Biochemist: What is the target, and where does the binder sit?

Structural biologist: It is a bacterial protein with a cupin domain, a small barrel of strands. The site covers strands and loops of that domain and a largely hydrophobic helical stretch near the N-terminus.

Biochemist: Here is the target: MPCPYFPASDLLRFRMIYLIAFILVCGYSKARTIKGEGRMKTLDLKNLIKFNPDKLTREMLDDKPEMRIALMCLEPGQKLTPHKAPMRLLMYVVEGKGTFTVGEELIEADEKTCIPCDPMVEHGFNADKGERLVVMAVVTPVD

And the starting design, a 72-residue minibinder: MKLITKEDKEYIYNLMEEYNVSKEDTETMKEGIKLMEAYDNGELDPDNEEWQIIEIEYYIQYILRVIEKKLQ

This is the structural model for those sequences.
């Protein structure tokens, strides 16, 4: 039984807070690769699309705890393996055609399709045969 | 640095039982523990490591929120 003077839950709370700070320091390193241009501007996705024949590419368009935006580019046959995550997700098809896993469903989608996904619902996607696929993912924390 | 120690894991599992943490919260916290263990063991997907580290941050925040909710 935990002692009321030093409950185990307080130690775990302090450790979790410390781990969050540690991870933010790692995120700080990634933020510096955006090259600190000093002005607000829009992001032109056409100019950010890049493919790699060996693996899907991923570019962080915005990397803040409140909202993260990534652009993922897939050659035919490449995929993001289905997985779960504890955040609300929007997948938007910027270009091409692919097959999306959302929970137990497989959804075929092309340009301008928006696919929301609740936290902990399994999700993933693949470029269809002979197709490239470009997906913008927007994630926000729950609550 | 190790994200999840044996002691951390024991405390989290005890909290799940002692405070009747919901099935949904239990599953989410267990997935977070599993991903943190993968990080500690060098088993993250090298093609998705940056994203998985972001997911770990959200899992840690999730665990912290469950702890705070049950202790208030």

Structural biologist: All the structures and effects here are predictions from a model, and real binding may differ.

Biochemist: What happens with Asp8Glu, Tyr11Glu and Thr28Val in the binder?

Structural biologist: The predicted effect is neutral, so the starting design remains the running best. Glu8 preserves the salt bridge to target Arg15, Glu11 lies against target Ala8 and Leu12 as tyrosine does, and Val28 keeps threonine's contact with target Met120.

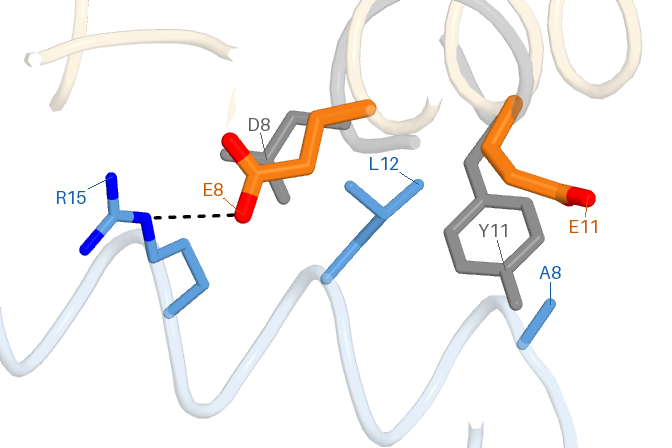
Tyr11Glu and Asp8Glu near target Ala8, Leu12 and Arg15, with old side chains gray, new ones orange and target residues blue. These views use one predicted model apiece and draw its polar contacts as dashes; the text goes by what most predictions agree on, which may be fewer bonds.

Biochemist: And Glu31Pro, Tyr39Trp and Glu68Asp?

Structural biologist: That mutant is computed to be unfavorable, and the model cannot place it reliably. In the running best, Glu31 touches target Met120, Tyr39 grazes target Phe22, and Glu68 meets target Arg13. Proline may disrupt the binder's second helix, though its effect is not isolated.

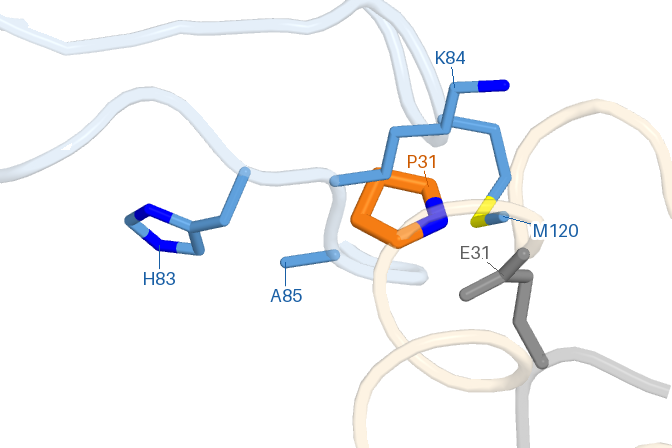
Glu31Pro, overlaid on the earlier design's pose, near target His83, Lys84 and Met120.

Biochemist: What about Tyr59Phe, Leu64Gln and Glu68Asp?

Structural biologist: The predicted effect is positive, and this becomes the running best. Phe59 keeps tyrosine's contacts with target Pro86 and Met120 and adds Lys84 and Ala85. Gln64 trades leucine's packing on target Met16 for a hydrogen bond to the backbone of target Arg13, while Asp68 forms a salt bridge with that arginine. Any of them could contribute.

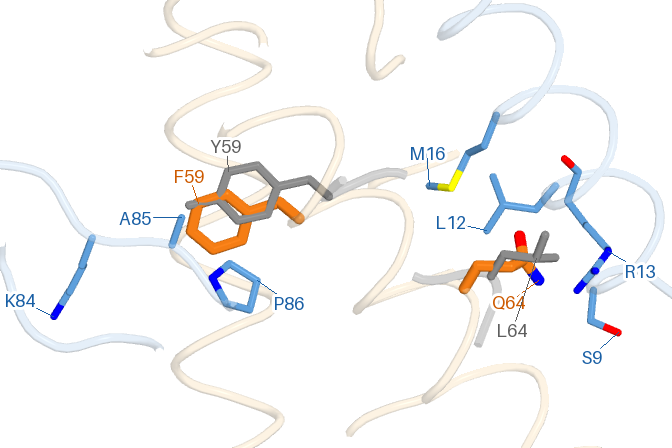
Tyr59Phe and Leu64Gln with target Arg13, Met16, Lys84, Ala85 and Pro86.

Biochemist: How do Tyr39Trp, Glu49Thr and Tyr62Ile fare?

Structural biologist: Together they are computed to be unfavorable. Trp39 only brushes target Leu24, position 49 has no lasting contact either way, and Ile62 meets target Pro86 as tyrosine does. However, the binder shifts, and its Asn48 loses hydrogen bonds to target Thr81, which may explain the decline.

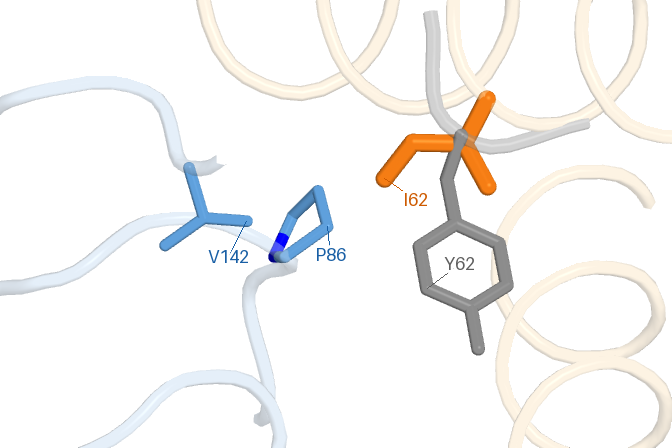
Tyr62Ile beside target Pro86 and Val142.

Biochemist: What do Gln61Met and Arg65Lys do?

Structural biologist: Their predicted effect is positive, and both are carried forward. Glutamine hardly reaches target Pro141, whereas Met61 rests against it, a sensible nonpolar pairing. The backbone hydrogen bond from position 65 moves from target Asp143 to Val142, and binder Tyr58 gains one to the backbone of target Pro65.

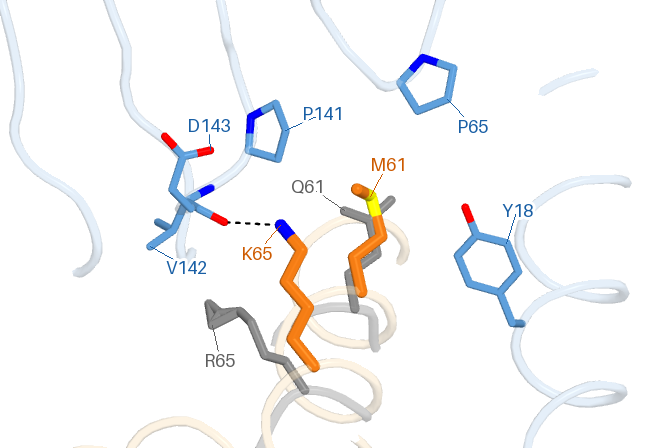
Arg65Lys and Gln61Met near target Pro65, Pro141, Val142 and Asp143.

Biochemist: And Tyr19His with the reversions Gln64Leu and Lys65Arg?

Structural biologist: This mutant is computed to be unfavorable. His19 loses a marginal contact. Gln64 has no persistent partner in the running best, whereas Leu64 touches target Arg13, Met16 and Ile17, and Arg65 swaps lysine's backbone bond for a salt bridge to target Asp143. Those apparent gains may be outweighed by hydrogen bonds lost between binder Trp51 and target His123, and binder Gln52 and target His83.

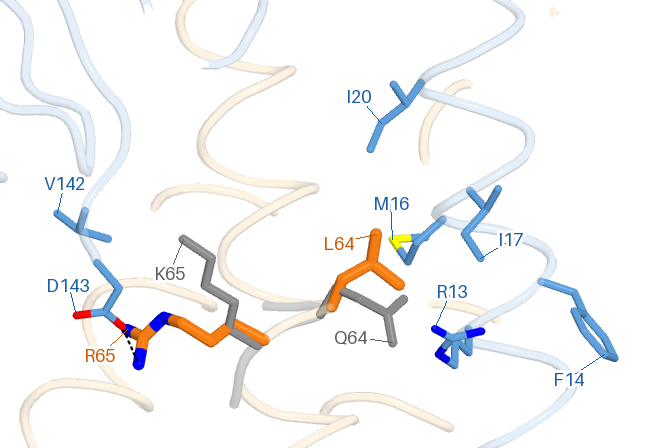
Gln64Leu and Lys65Arg with target Arg13, Met16, Ile17, Val142 and Asp143.

Biochemist: What comes of Glu50Gln and Glu57Ala?

Structural biologist: A large negative effect is predicted. In the running best, Glu50 pairs with target Arg58 and Glu57 with target Arg68. Neutral glutamine and short alanine lose those salt bridges, suggesting that at least one of the charges matters greatly.

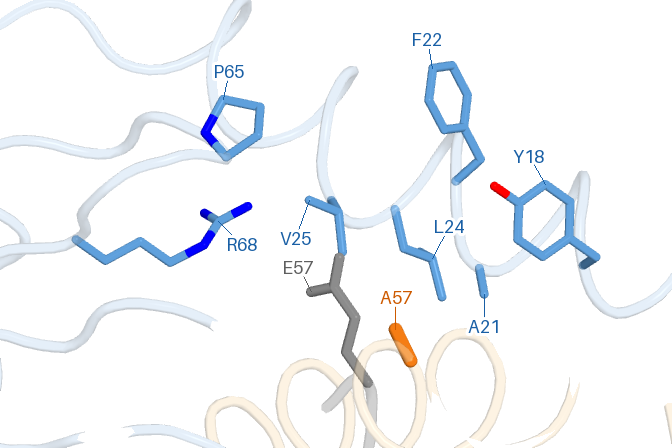
Glu57Ala among target Ala21, Phe22, Val25 and Arg68.

Biochemist: What about Asp8Glu with Tyr19Lys?

Structural biologist: The predicted effect is neutral, and neither is kept. Glu8 reaches target Leu12 and forms a salt bridge with target Arg15, where aspartate now has no stable contact. Lys19 loses tyrosine's faint touch on target Pro2 and Cys3. A new salt bridge at this edge apparently offers little.

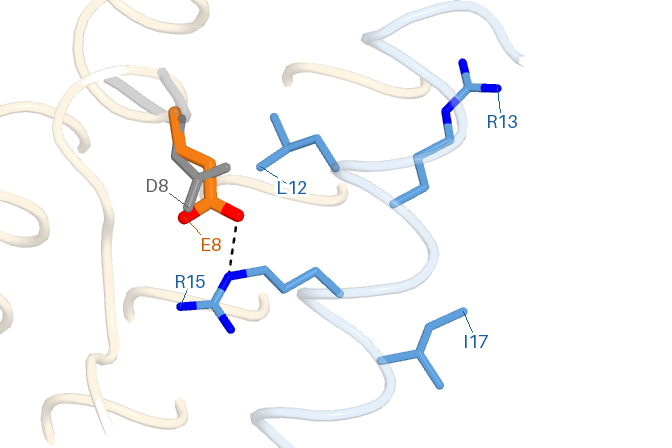
Asp8Glu near target Leu12, Arg13 and Arg15.

Biochemist: And Thr28Phe, Gln52Leu and Glu55Leu?

Structural biologist: They are computed to be strongly unfavorable, with no dependable binding position. Leucines cannot supply the hydrogen bonds from Gln52 to target His83 and from Glu55 to target His123. Phenylalanine might also crowd the spot where Thr28 meets target Pro86 and Met120.

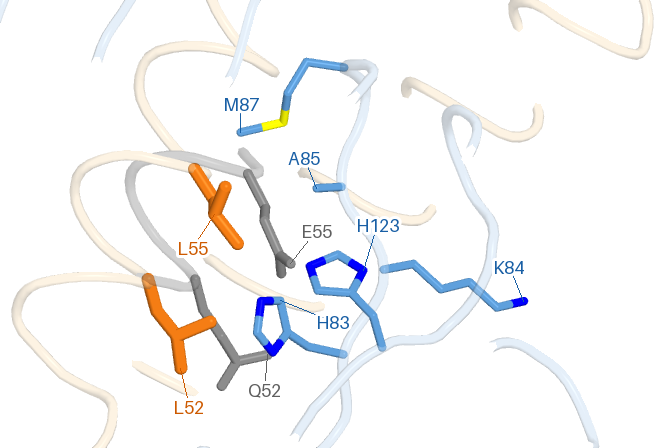
Glu55Leu and Gln52Leu near target His83, Met87 and His123.

Biochemist: How about Glu31Lys, Glu57Ile and Ile67Phe?

Structural biologist: The predicted effect is strongly negative, and the placement is uncertain. Ile57 cannot replace the salt bridge to target Arg68, and Lys31 puts a positive charge where glutamate lies against target Lys84. Either could hurt. Ile67 has no consistent contact to lose.

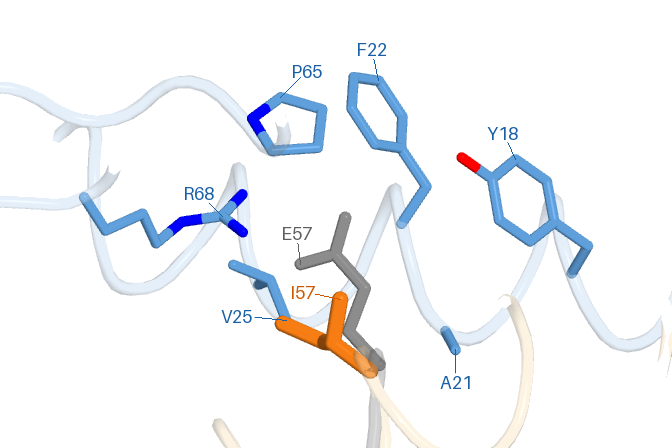
Glu57Ile, overlaid on the earlier design's pose, near target Phe22, Val25 and Arg68.

Biochemist: What happens with Glu50Tyr, Glu57Trp and Ile60Met?

Structural biologist: This combination is computed to be very unfavorable, again without a trustworthy arrangement. Ile60 has no regular partner, so the likelier cause is exchanging the acids that face target Arg58 and Arg68 for bulky, uncharged rings.

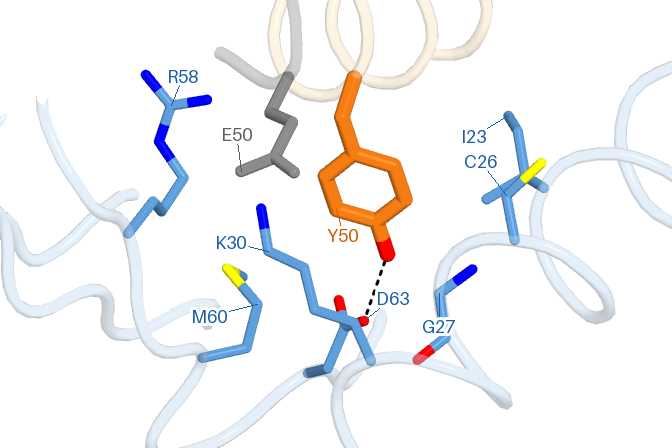
Glu50Tyr near target Arg58, Met60 and Asp63.

Biochemist: And Gln52Arg with Ile53Gln?

Structural biologist: The predicted effect is negative and large. Arg52 retains glutamine's hydrogen bond to target His83, but polar Gln53 gives up isoleucine's packing against target Tyr28. The binder shifts, and its Trp51 loses the bond to target His123. I suspect the lost hydrophobic contact.

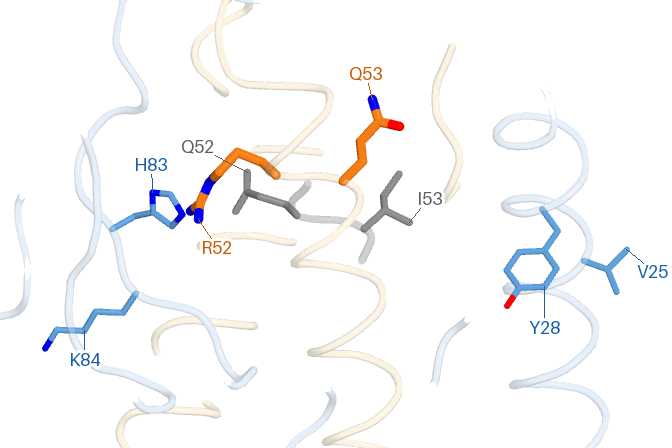
Gln52Arg and Ile53Gln with target Val25, Tyr28, His83 and Lys84.

Biochemist: What do Ile53Val and Tyr58Ile give?

Structural biologist: An unfavorable computed result. Val53 still meets target Tyr28. Ile58 touches target Pro86 and Met87, but lacks tyrosine's reach to Val139 and Pro141 and its hydroxyl for the backbone of target Pro65, probably the greater loss. Binder Glu50 also loses its salt bridge.

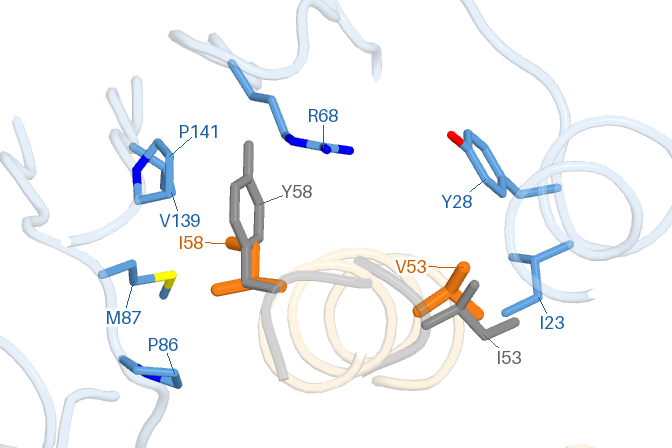
Tyr58Ile and Ile53Val with target Tyr28, Pro86, Met87, Val139 and Pro141.

Biochemist: What about Glu50Met and Ile60Leu?

Structural biologist: The predicted effect is negative. Leu60 finds target Phe14, Ile17 and Tyr18, which isoleucine does not hold, and Met50 lies against target Tyr28 and Arg58. The extra packing seems not to repay the lost salt bridge to that arginine and lost hydrogen bonds to target His83 and His123.

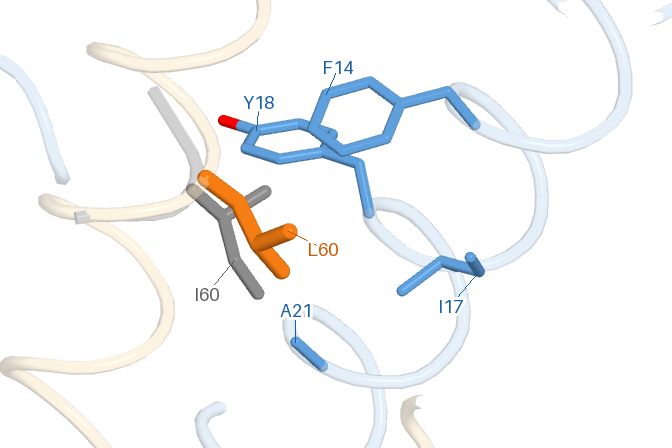
Ile60Leu against target Phe14, Ile17 and Tyr18.

Biochemist: And Asn48Asp with Gln64Tyr?

Structural biologist: That pair is computed to be strongly unfavorable. Asn48 hydrogen-bonds to target Thr81 and the backbone of target Lys79 and Thr81. Aspartate, lacking the amide donor, forms a salt bridge with target Arg58 instead, so the binder's loop may lose an anchor. Tyr64 adds contacts with target Arg13, Met16 and Ile17, as leucine does in an earlier unfavorable mutant.

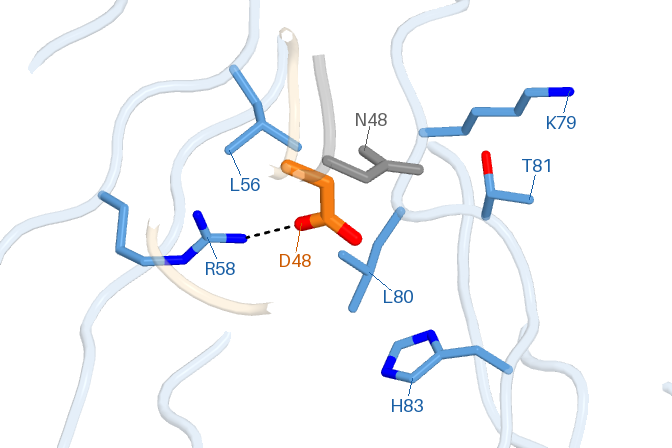
Asn48Asp near target Arg58, Lys79, Leu80 and Thr81.

Biochemist: How do Asp47Glu and Tyr62Asn fare?

Structural biologist: Their predicted effect is strongly negative. Asp47 rests against target Lys55, whereas the longer glutamate only skims target Leu56 and Lys79. Small, polar Asn62 loses tyrosine's packing on target Pro86. Binder Trp51 also parts from target Met87 and His123, so the disturbance seems to spread.

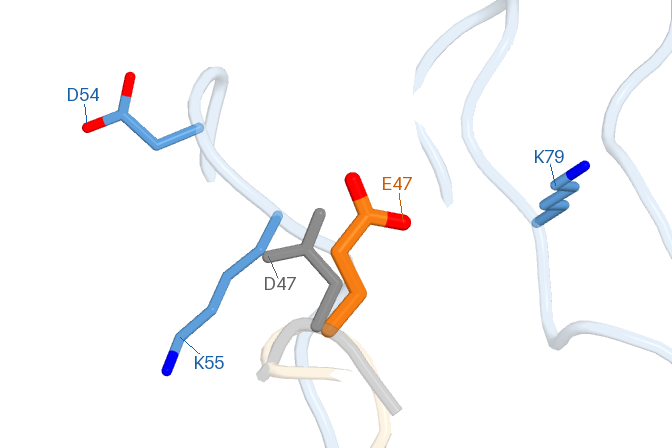
Asp47Glu near target Asp54, Lys55 and Lys79.

Biochemist: What about Leu3Tyr and Phe59Tyr?

Structural biologist: The computed effect is neutral, and the running best stands. Position 3 has no sustained contact either way. Tyr59 keeps phenylalanine's packing and adds a hydrogen bond to the backbone of target Lys84. Either ring appears acceptable, which suggests Tyr59Phe alone does not explain the earlier gain.

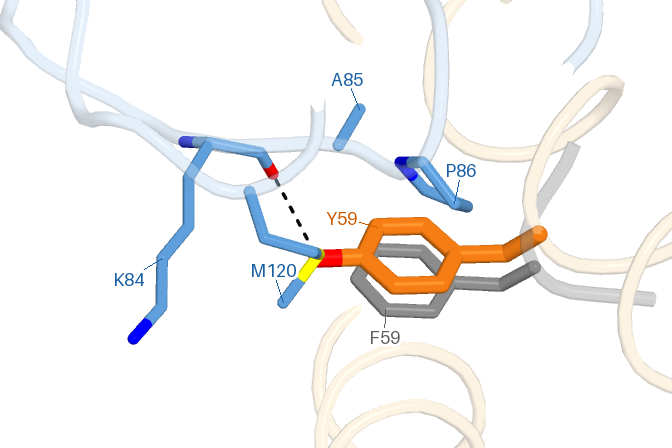
Phe59Tyr against target Lys84, Ala85, Pro86 and Met120.

Biochemist: And Glu50Met with Ile63Met?

Structural biologist: The mutant is computed to be unfavorable. Met63 goes from no real contact to grazing target Phe14. Met50 touches target Tyr28, Arg32 and Arg58 but forms no salt bridge, and bonds to the target histidines from binder Trp51 and Gln52 disappear again. Every mutant lacking Glu50 declines, which points to its charge.

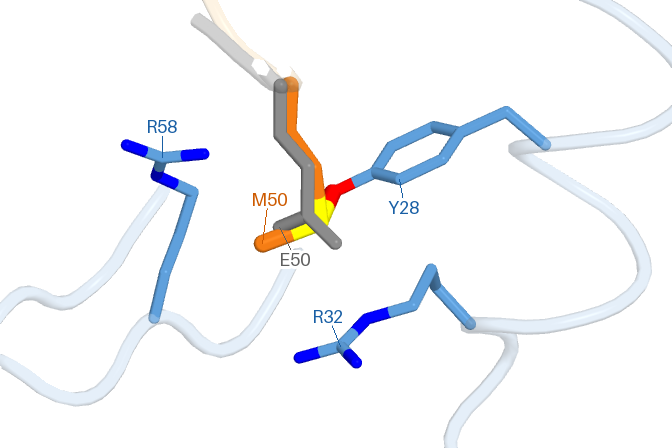
Glu50Met with target Tyr28, Arg32 and Arg58.

Biochemist: What happens with Leu35Met and Gln52Arg?

Structural biologist: The predicted effect is positive, making this the running best. Met35 reaches target His83, which leucine does not. Arg52 still lies against that histidine but now hydrogen-bonds to the side chain and backbone of target Thr81, while binder Glu55 gains a bond to His83. Credit is hard to divide, but since arginine is accommodated here, Ile53Gln looks more responsible for the earlier decline.

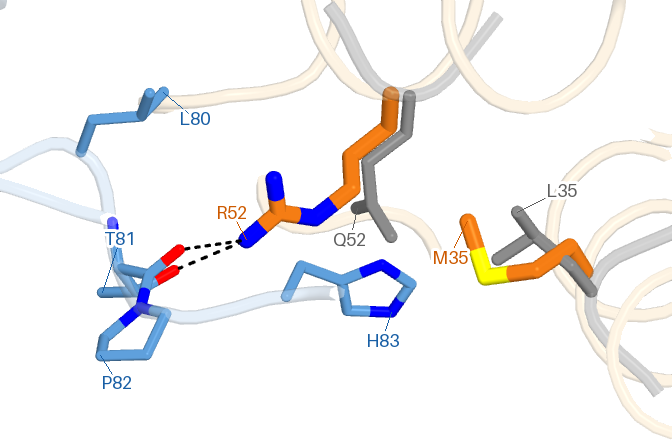
Gln52Arg and Leu35Met near target Leu80, Thr81, Pro82 and His83.

Biochemist: Which design is best overall?

Structural biologist: That one, carrying Leu35Met, Gln52Arg, Tyr59Phe, Gln61Met, Leu64Gln, Arg65Lys and Glu68Asp. It is computed to be far more favorable than the start, with a confidently modelled interface.

Its sequence is: MKLITKEDKEYIYNLMEEYNVSKEDTETMKEGIKMMEAYDNGELDPDNEEWRIIEIEYFIMYIQKVIDKKLQ

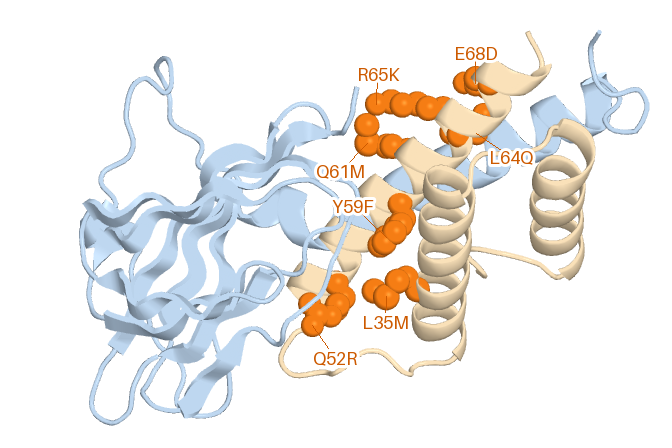
The final complex, with the target pale blue, the binder pale orange and side chains that differ from the start as orange spheres.

Biochemist: So what does this target want from a binder?

Structural biologist: The predictions favor an interface carried by the binder's third helix and the loop before it. Glu50 and Glu57 supply acids for target Arg58 and Arg68. Asn48, Arg52 and Glu55 provide hydrogen bonds around target Thr81, His83 and His123, with Met35 against His83 and Asp47 against target Lys55. Trp51, never replaced, nestles among target Met72, Leu80, Met87, Ala137 and Val139.

They also favor a hydrophobic residue at 53 for target Tyr28, tyrosine at 58 for both packing and hydrogen bonding, aromatic rings at 59 and 62 beside target Pro86, and Met61 with Lys65 near target Pro141 and Val142.

They argue against removing those acids, making the hydrogen-bonding positions greasy, placing proline in the second helix, or trading the central polar contacts for more packing on the target's N-terminal helix. Since the replacements come in groups, each individual preference remains an inference.